Engineer: The target is a DUF4913 domain-containing protein from Streptomycetaceae.

Target sequence: MEEVLAVHRLLAQWAGFVAGVEDGYCWCAPEYHNDMACRDGLAEVWSALPAEPAAALRPVLDRWDARFRAATVPWPGHEEDVRWWRGRIPRLLEAEPGEPLSRGWPHGWDMMPFPRPDGVRVER

Starting nanobody, numbered sequentially: QVQLQESGGGLVQAGGSLRLSCAGSGRTLENDDFAWFRQAPGKEREFVSSILGGEGTSVYRDSVKGRFTIARDNAANAVYLQMNSLKPEDTAVYYCAAIDLRTDDVYWGQGTQVTVSS

Co-folded model of the target and the binder:
Amino acid sequence: MEEVLAVHRLLAQWAGFVAGVEDGYCWCAPEYHNDMACRDGLAEVWSALPAEPAAALRPVLDRWDARFRAATVPWPGHEEDVRWWRGRIPRLLEAEPGEPLSRGWPHGWDMMPFPRPDGVRVER
Amino acid sequence: QVQLQESGGGLVQAGGSLRLSCAGSGRTLENDDFAWFRQAPGKEREFVSSILGGEGTSVYRDSVKGRFTIARDNAANAVYLQMNSLKPEDTAVYYCAAIDLRTDDVYWGQGTQVTVSS
């Protein structure tokens, strides 16, 4: 049952993160990658759930996963990872008004090894 | 300090109804997740239902779907489990848990006995 409680906590963290990405992600790329750790933890704990609570909670996980997929685009050239969420970048990034962009990226994303893809917008 | 108090348990005939309450004190619990668990004699504590604080989604184990309804009452700082069409296999001690999504702390009530007679 401790796994059931942990999944509730991690789902809440994932949901909050996904909602933030939908609204326009306003933190740096390292913070974005760190924020996804809750979804890594979800996958780990999920494997330990008893079958019945796993079936009951699966629709909640699937809905938030679908929202994340819709709010992101594939990372260009990302190597395959069983952690499919780690291969996604937000469709919408927030920047300060008048902030100069570097290869299309706002501050905190300019370390990315490629220019901002067409599918990623910056909102000022 | 957070405390949870279950109430509403009792003896009921099969096919009957009970409403369990889980009342919180010590802080406002409106953003917490709540879960109901139950434990029958000689068995492990098992998940029954939960209500998610962020989106209000209700989750049910298959065996209670359509018979049990979880609901939150933020004005009362409480969560309820409406149990209809009760069966003898629903006989157990029912526990509520609140999950503080900011601190990861979990708070448990003391449990309330539900007995369903044939």

Analyst: Every structure and binding outcome here is computed rather than measured.

Engineer: What does S50V+E55D do in the binder's CDR2?

Analyst: Predicted affinity is far lower. Originally, Ser50 hydrogen-bonds to target His8, while Glu55 engages target Arg63 and Trp64. This candidate cannot be placed reliably, so its contacts are unknown.

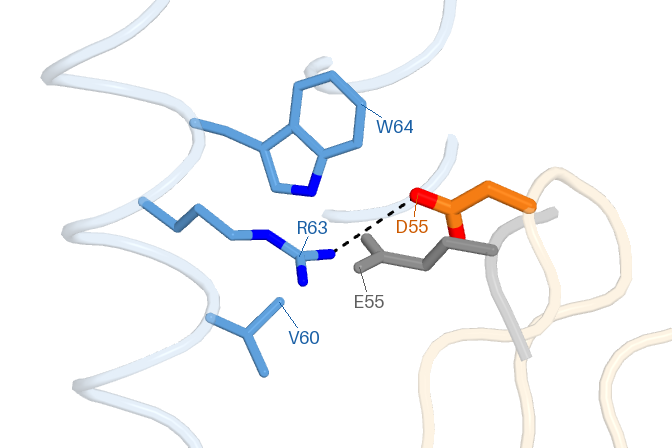
E55D near target Val60, Arg63 and Trp64, with the old side chain gray, the new orange and target residues blue. These views use one predicted model apiece and draw its polar contacts as dashes; only those that persist from model to model count as bonds in the text.

Engineer: And L52F+G54I, in the same loop?

Analyst: The pair is expected to help and becomes the running best. Leu52 touches target His8 and Val60; Phe52 also reaches Leu11, Ala12 and Leu57. Binder Asp33 gains a hydrogen bond to target His8, while Ile54 finds no lasting partner. The ring plausibly fills a hydrophobic patch between helices, though neither change is isolated.

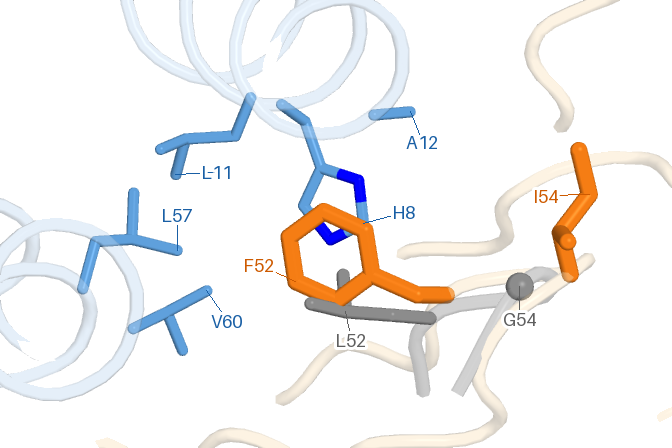
L52F+G54I with target His8, Leu11, Ala12, Leu57 and Val60.

Engineer: What about D33S+D104Q, in CDR1 and CDR3?

Analyst: That is expected to hurt badly. Ser33 gives up aspartate's hold on target His8, and Gln104 trades a salt bridge with target Arg9 for contact with Gln13. Either loss could matter.

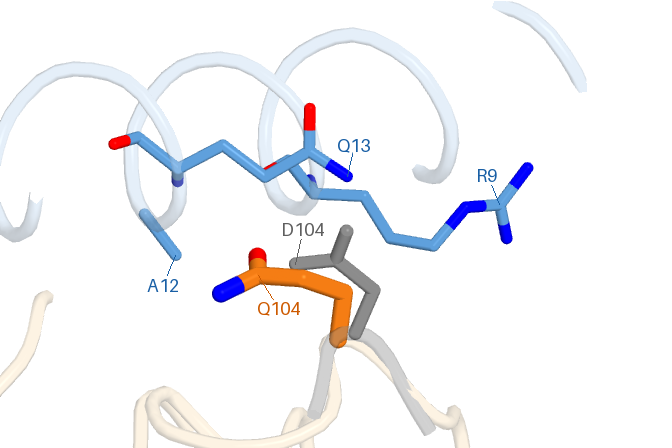
D104Q with target Arg9, Ala12 and Gln13, the old binder overlaid on the new pose.

Engineer: How does S50I+I51L+E55Y+T57D fare?

Analyst: Much lower predicted affinity follows. Tyr55 extends from target Trp64 to Ala15, Gly16 and Ala19, Asp57 gains a salt bridge to target Arg63, and position 51 stays peripheral. But Ile50 cannot hydrogen-bond to target His8, and CDR3 loses contact with target Leu5, which may outweigh those gains.

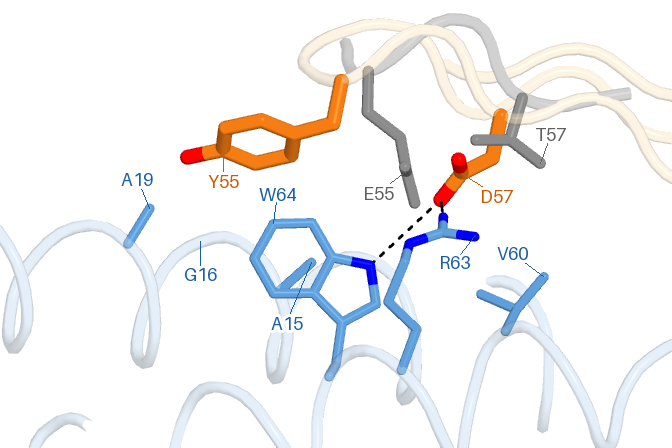
E55Y+T57D with target Ala15, Gly16, Ala19, Val60, Arg63 and Trp64.

Engineer: And D33L+S50Q+T57W+V59L?

Analyst: Predicted affinity falls sharply. The changes replace both hydrogen-bond partners of target His8, enlarge the peripheral Thr57, and alter Val59, which rests on target Ala56 and Leu57. Without a trustworthy modelled complex, the cause stays open.

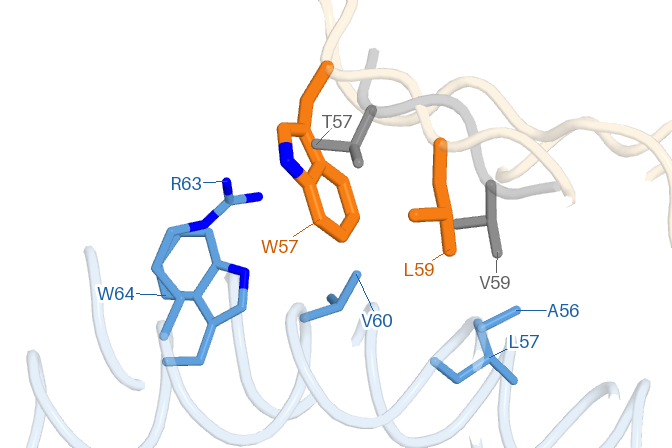
V59L+T57W with target Ala56, Leu57, Val60, Arg63 and Trp64.

Engineer: What comes of T28S+E55D+L101P+T103S, spanning all three loops?

Analyst: Predicted affinity is higher, making this the running best. Pro101 keeps leucine's contact with target Ala12, drops Arg9 and adds a backbone hydrogen bond to Gln13. Ser103 gains one to target Arg9. Asp55 mostly withdraws from target Trp64, while binder Ile54 settles against that residue and target Ala15. Position 28 stays off the interface. Proline may steady CDR3, but the credit cannot be divided.

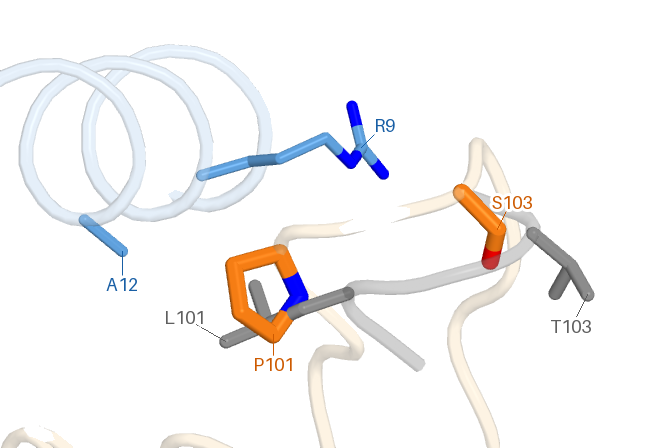
L101P+T103S with target Arg9 and Ala12.

Engineer: What does S50M do alone?

Analyst: It is expected to hurt. Methionine touches target Val4 and Leu57 as well as His8, but the histidine loses its hydrogen bonds from binder positions 50 and 33. A small hydroxyl seems to suit this spot better than hydrophobic bulk.

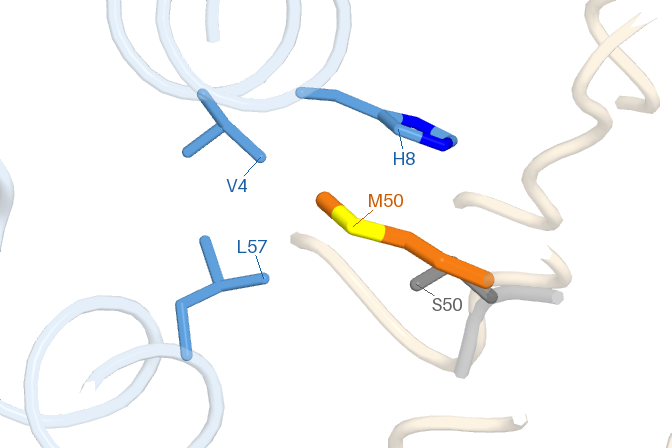
S50M with target Val4, His8 and Leu57.

Engineer: And D33Y+F52E+I54L+S103A?

Analyst: This candidate has far lower predicted affinity. Glu52 leaves phenylalanine's hydrophobic patch for target Arg63 and Trp64. Tyr33 and Ala103 forfeit hydrogen bonds to target His8 and Arg9, and Leu54 loses target Trp64. New salt bridges from binder Glu52 and Asp55 apparently cannot compensate.

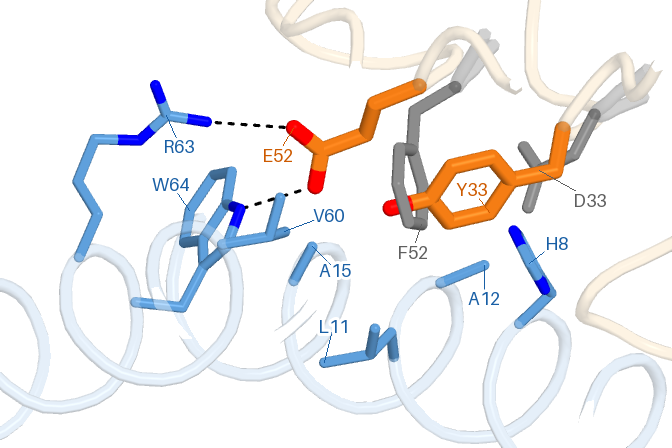
F52E+D33Y with target His8, Leu11, Ala12, Ala15, Val60, Arg63 and Trp64.

Engineer: How about D33V by itself?

Analyst: It is expected to help and joins the running best. Valine still touches target His8, without aspartate's hydrogen bond, and binder framework residue Phe47 shifts contact from target Pro53 to that histidine. Perhaps burying a charge here costs more than the bond returns.

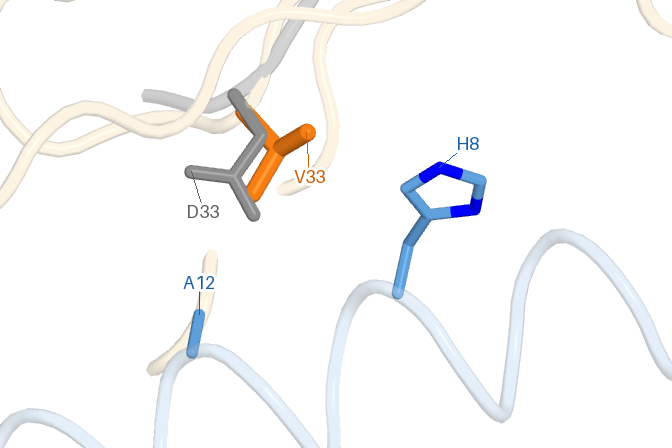
D33V with target His8 and Ala12.

Engineer: What about D55E+S103A?

Analyst: Predicted affinity is about level, so the running best stands. The longer Glu55 reaches target Trp64 and forms salt bridges with Arg63 and Arg67; position 103 only grazes target Arg9, before and after. Competition from water may leave those bridges worth little.

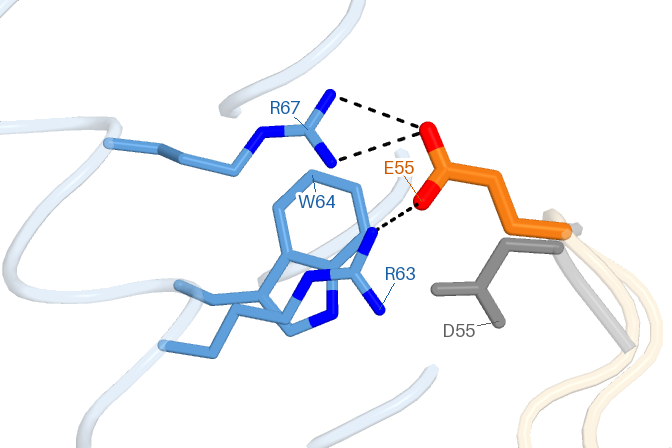
D55E with target Arg63, Trp64 and Arg67.

Engineer: And F52L+D55L+D100V+P101G?

Analyst: Together they are expected to hurt greatly. Of the ring's partners, Leu52 keeps only target Leu11. Leu55 takes over target Ala15 and Trp64 from binder Ile54, Gly101 loses target Ala12, and position 100 remains marginal. Thinner packing and a looser CDR3 are plausible causes.

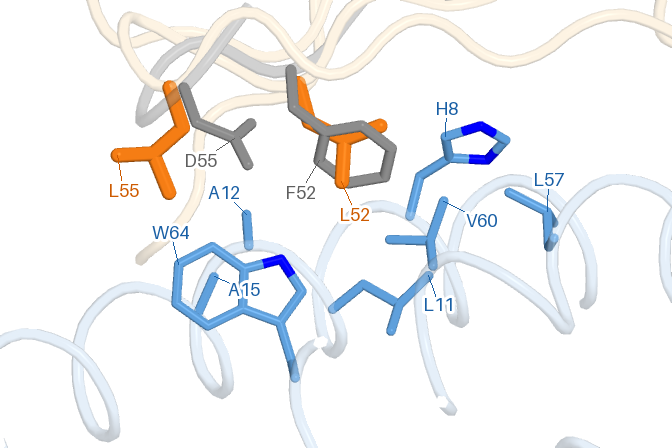
F52L+D55L with target His8, Leu11, Ala12, Ala15, Leu57, Val60 and Trp64.

Engineer: Where does L29I+D32F+G56N+V106D land?

Analyst: Predicted affinity hardly moves, and nothing carries forward. The first three positions have no stable target contact either way. In CDR3, Asp106 keeps valine's contact with target Leu5 and adds a salt bridge to Arg9, without evident net benefit.

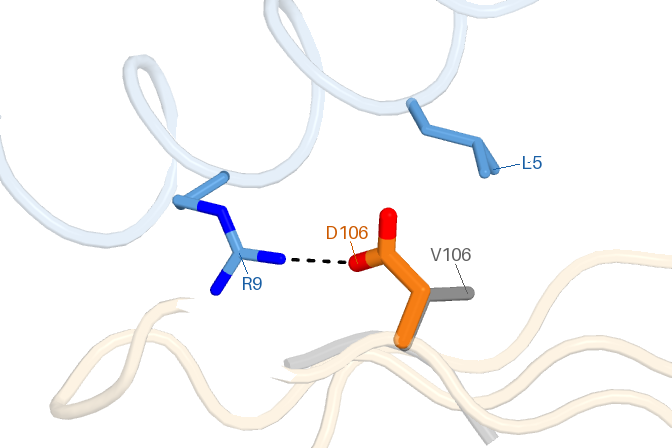
V106D with target Leu5 and Arg9.

Engineer: What happens with V59M+D104Q?

Analyst: Predicted affinity is lower. Gln104 reduces the salt bridge with target Arg9 to a neutral hydrogen bond. Met59 adds target Val60, but binder Phe52 loses target His8. Either lost charge or crowding could be responsible.

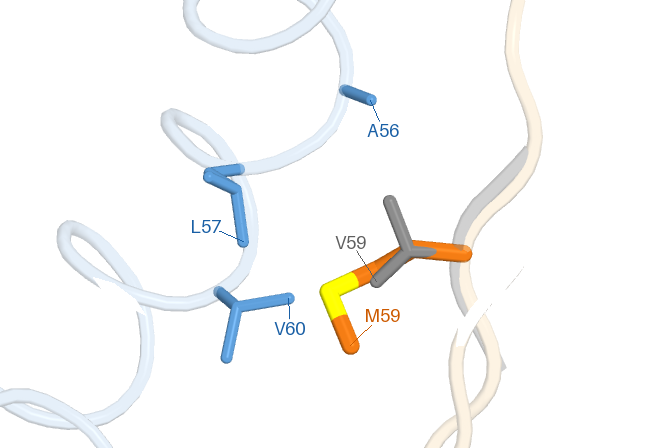
V59M with target Ala56, Leu57 and Val60.

Engineer: And S50F+V59P+I99L+D100Y?

Analyst: These are expected to hurt severely, and no dependable complex emerges. Phe50 removes the hydroxyl serving target His8, proline may distort the binder strand at 59, and Leu99 reshapes a side chain lying against target Leu5, His8 and Arg9. Asp100 is marginal beforehand. Any explanation is tentative.

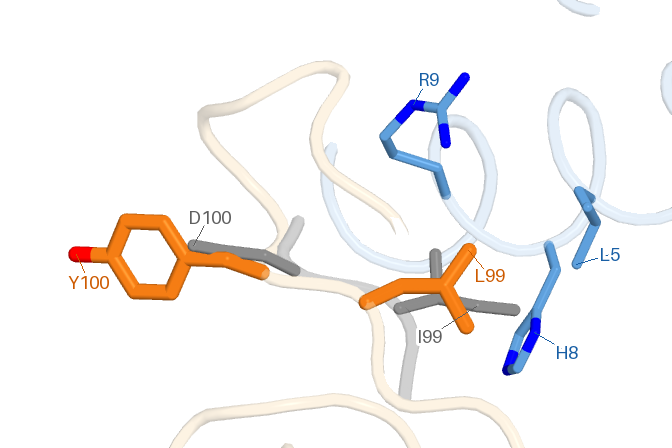
I99L+D100Y with target Leu5, His8 and Arg9.

Engineer: What does D100E do?

Analyst: It is expected to be neutral and is not kept. Both acids merely brush target Arg9, so the extra length finds no new partner.

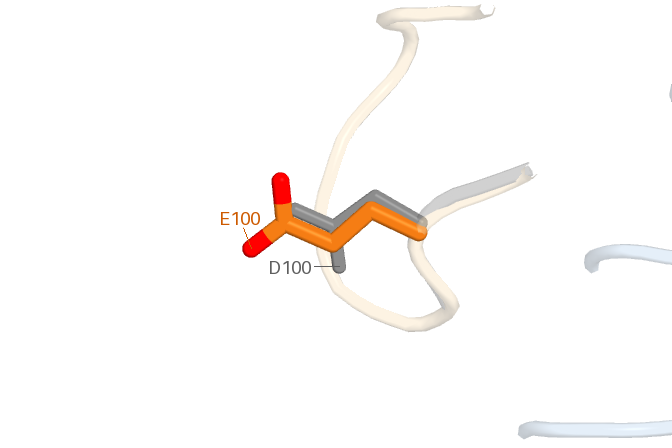
D100E, with no target residue near enough to draw.

Engineer: How does F52L+V59I+P101N+S103N compare?

Analyst: Its predicted affinity is lower. Leu52 retains only a glancing contact with target Val60, which binder Ile59 and Thr57 now touch. The asparagines preserve their predecessors' contacts, so the missing ring is the likeliest cause.

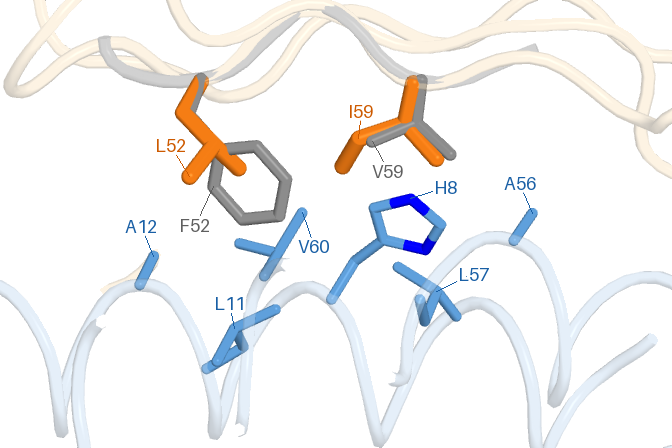
V59I+F52L with target His8, Leu11, Ala12, Ala56, Leu57 and Val60.

Engineer: And P101T+S103Y?

Analyst: Predicted affinity is essentially unchanged, as is the running best, which takes neither change. Thr101 meets target Ala12 and Gln13 as proline does, and Tyr103, despite its size, only skims target Arg9.

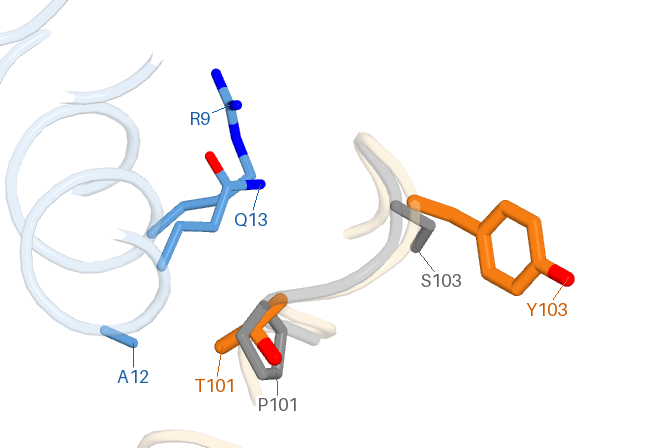
P101T+S103Y with target Arg9, Ala12 and Gln13.

Engineer: What about P101D?

Analyst: It is expected neither to help nor to hurt, so proline stays. Aspartate keeps the contact with target Ala12 and the hydrogen bond to Gln13. That bond uses backbone, which may explain the tolerance.

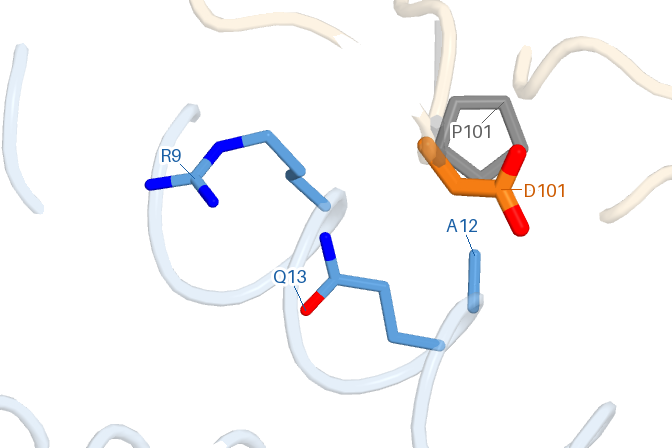
P101D with target Arg9, Ala12 and Gln13.

Engineer: Which design is best overall?

Analyst: The one carrying T28S+D33V+L52F+G54I+E55D+L101P+T103S, with a confidently modelled interface and far higher predicted affinity than the start.

Its sequence: QVQLQESGGGLVQAGGSLRLSCAGSGRSLENDVFAWFRQAPGKEREFVSSIFGIDGTSVYRDSVKGRFTIARDNAANAVYLQMNSLKPEDTAVYYCAAIDPRSDDVYWGQGTQVTVSS

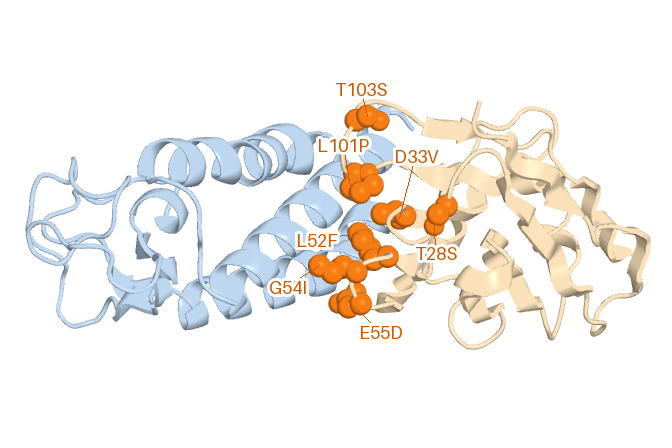
The final complex, target pale blue and binder pale orange, with side chains differing from the start as orange spheres.

Engineer: What does this target want from a binder?

Analyst: The predictions favor mostly hydrophobic packing around target His8: valine at binder position 33, an aromatic ring at 52 and a small, hydrogen-bonding serine at 50. They also appear to favor Asp104 opposite target Arg9, although the evidence for 52 and 104 comes from combined changes.

Binder Ile54, Val59 and Ile99 extend the nonpolar surface across the helices. In the framework, Phe37, Arg45, Phe47 and Trp108 cover the target's N-terminal stretch, and Arg61 pairs with target Glu52, though no candidate varies them. Binder position 101 accepts proline, threonine or aspartate, and 103 tolerates varied sizes.

The predictions argue against bulk at 50, leucine or glutamate at 52, and neutralizing 104. Extra salt bridges from 55 or 106 bring no evident gain.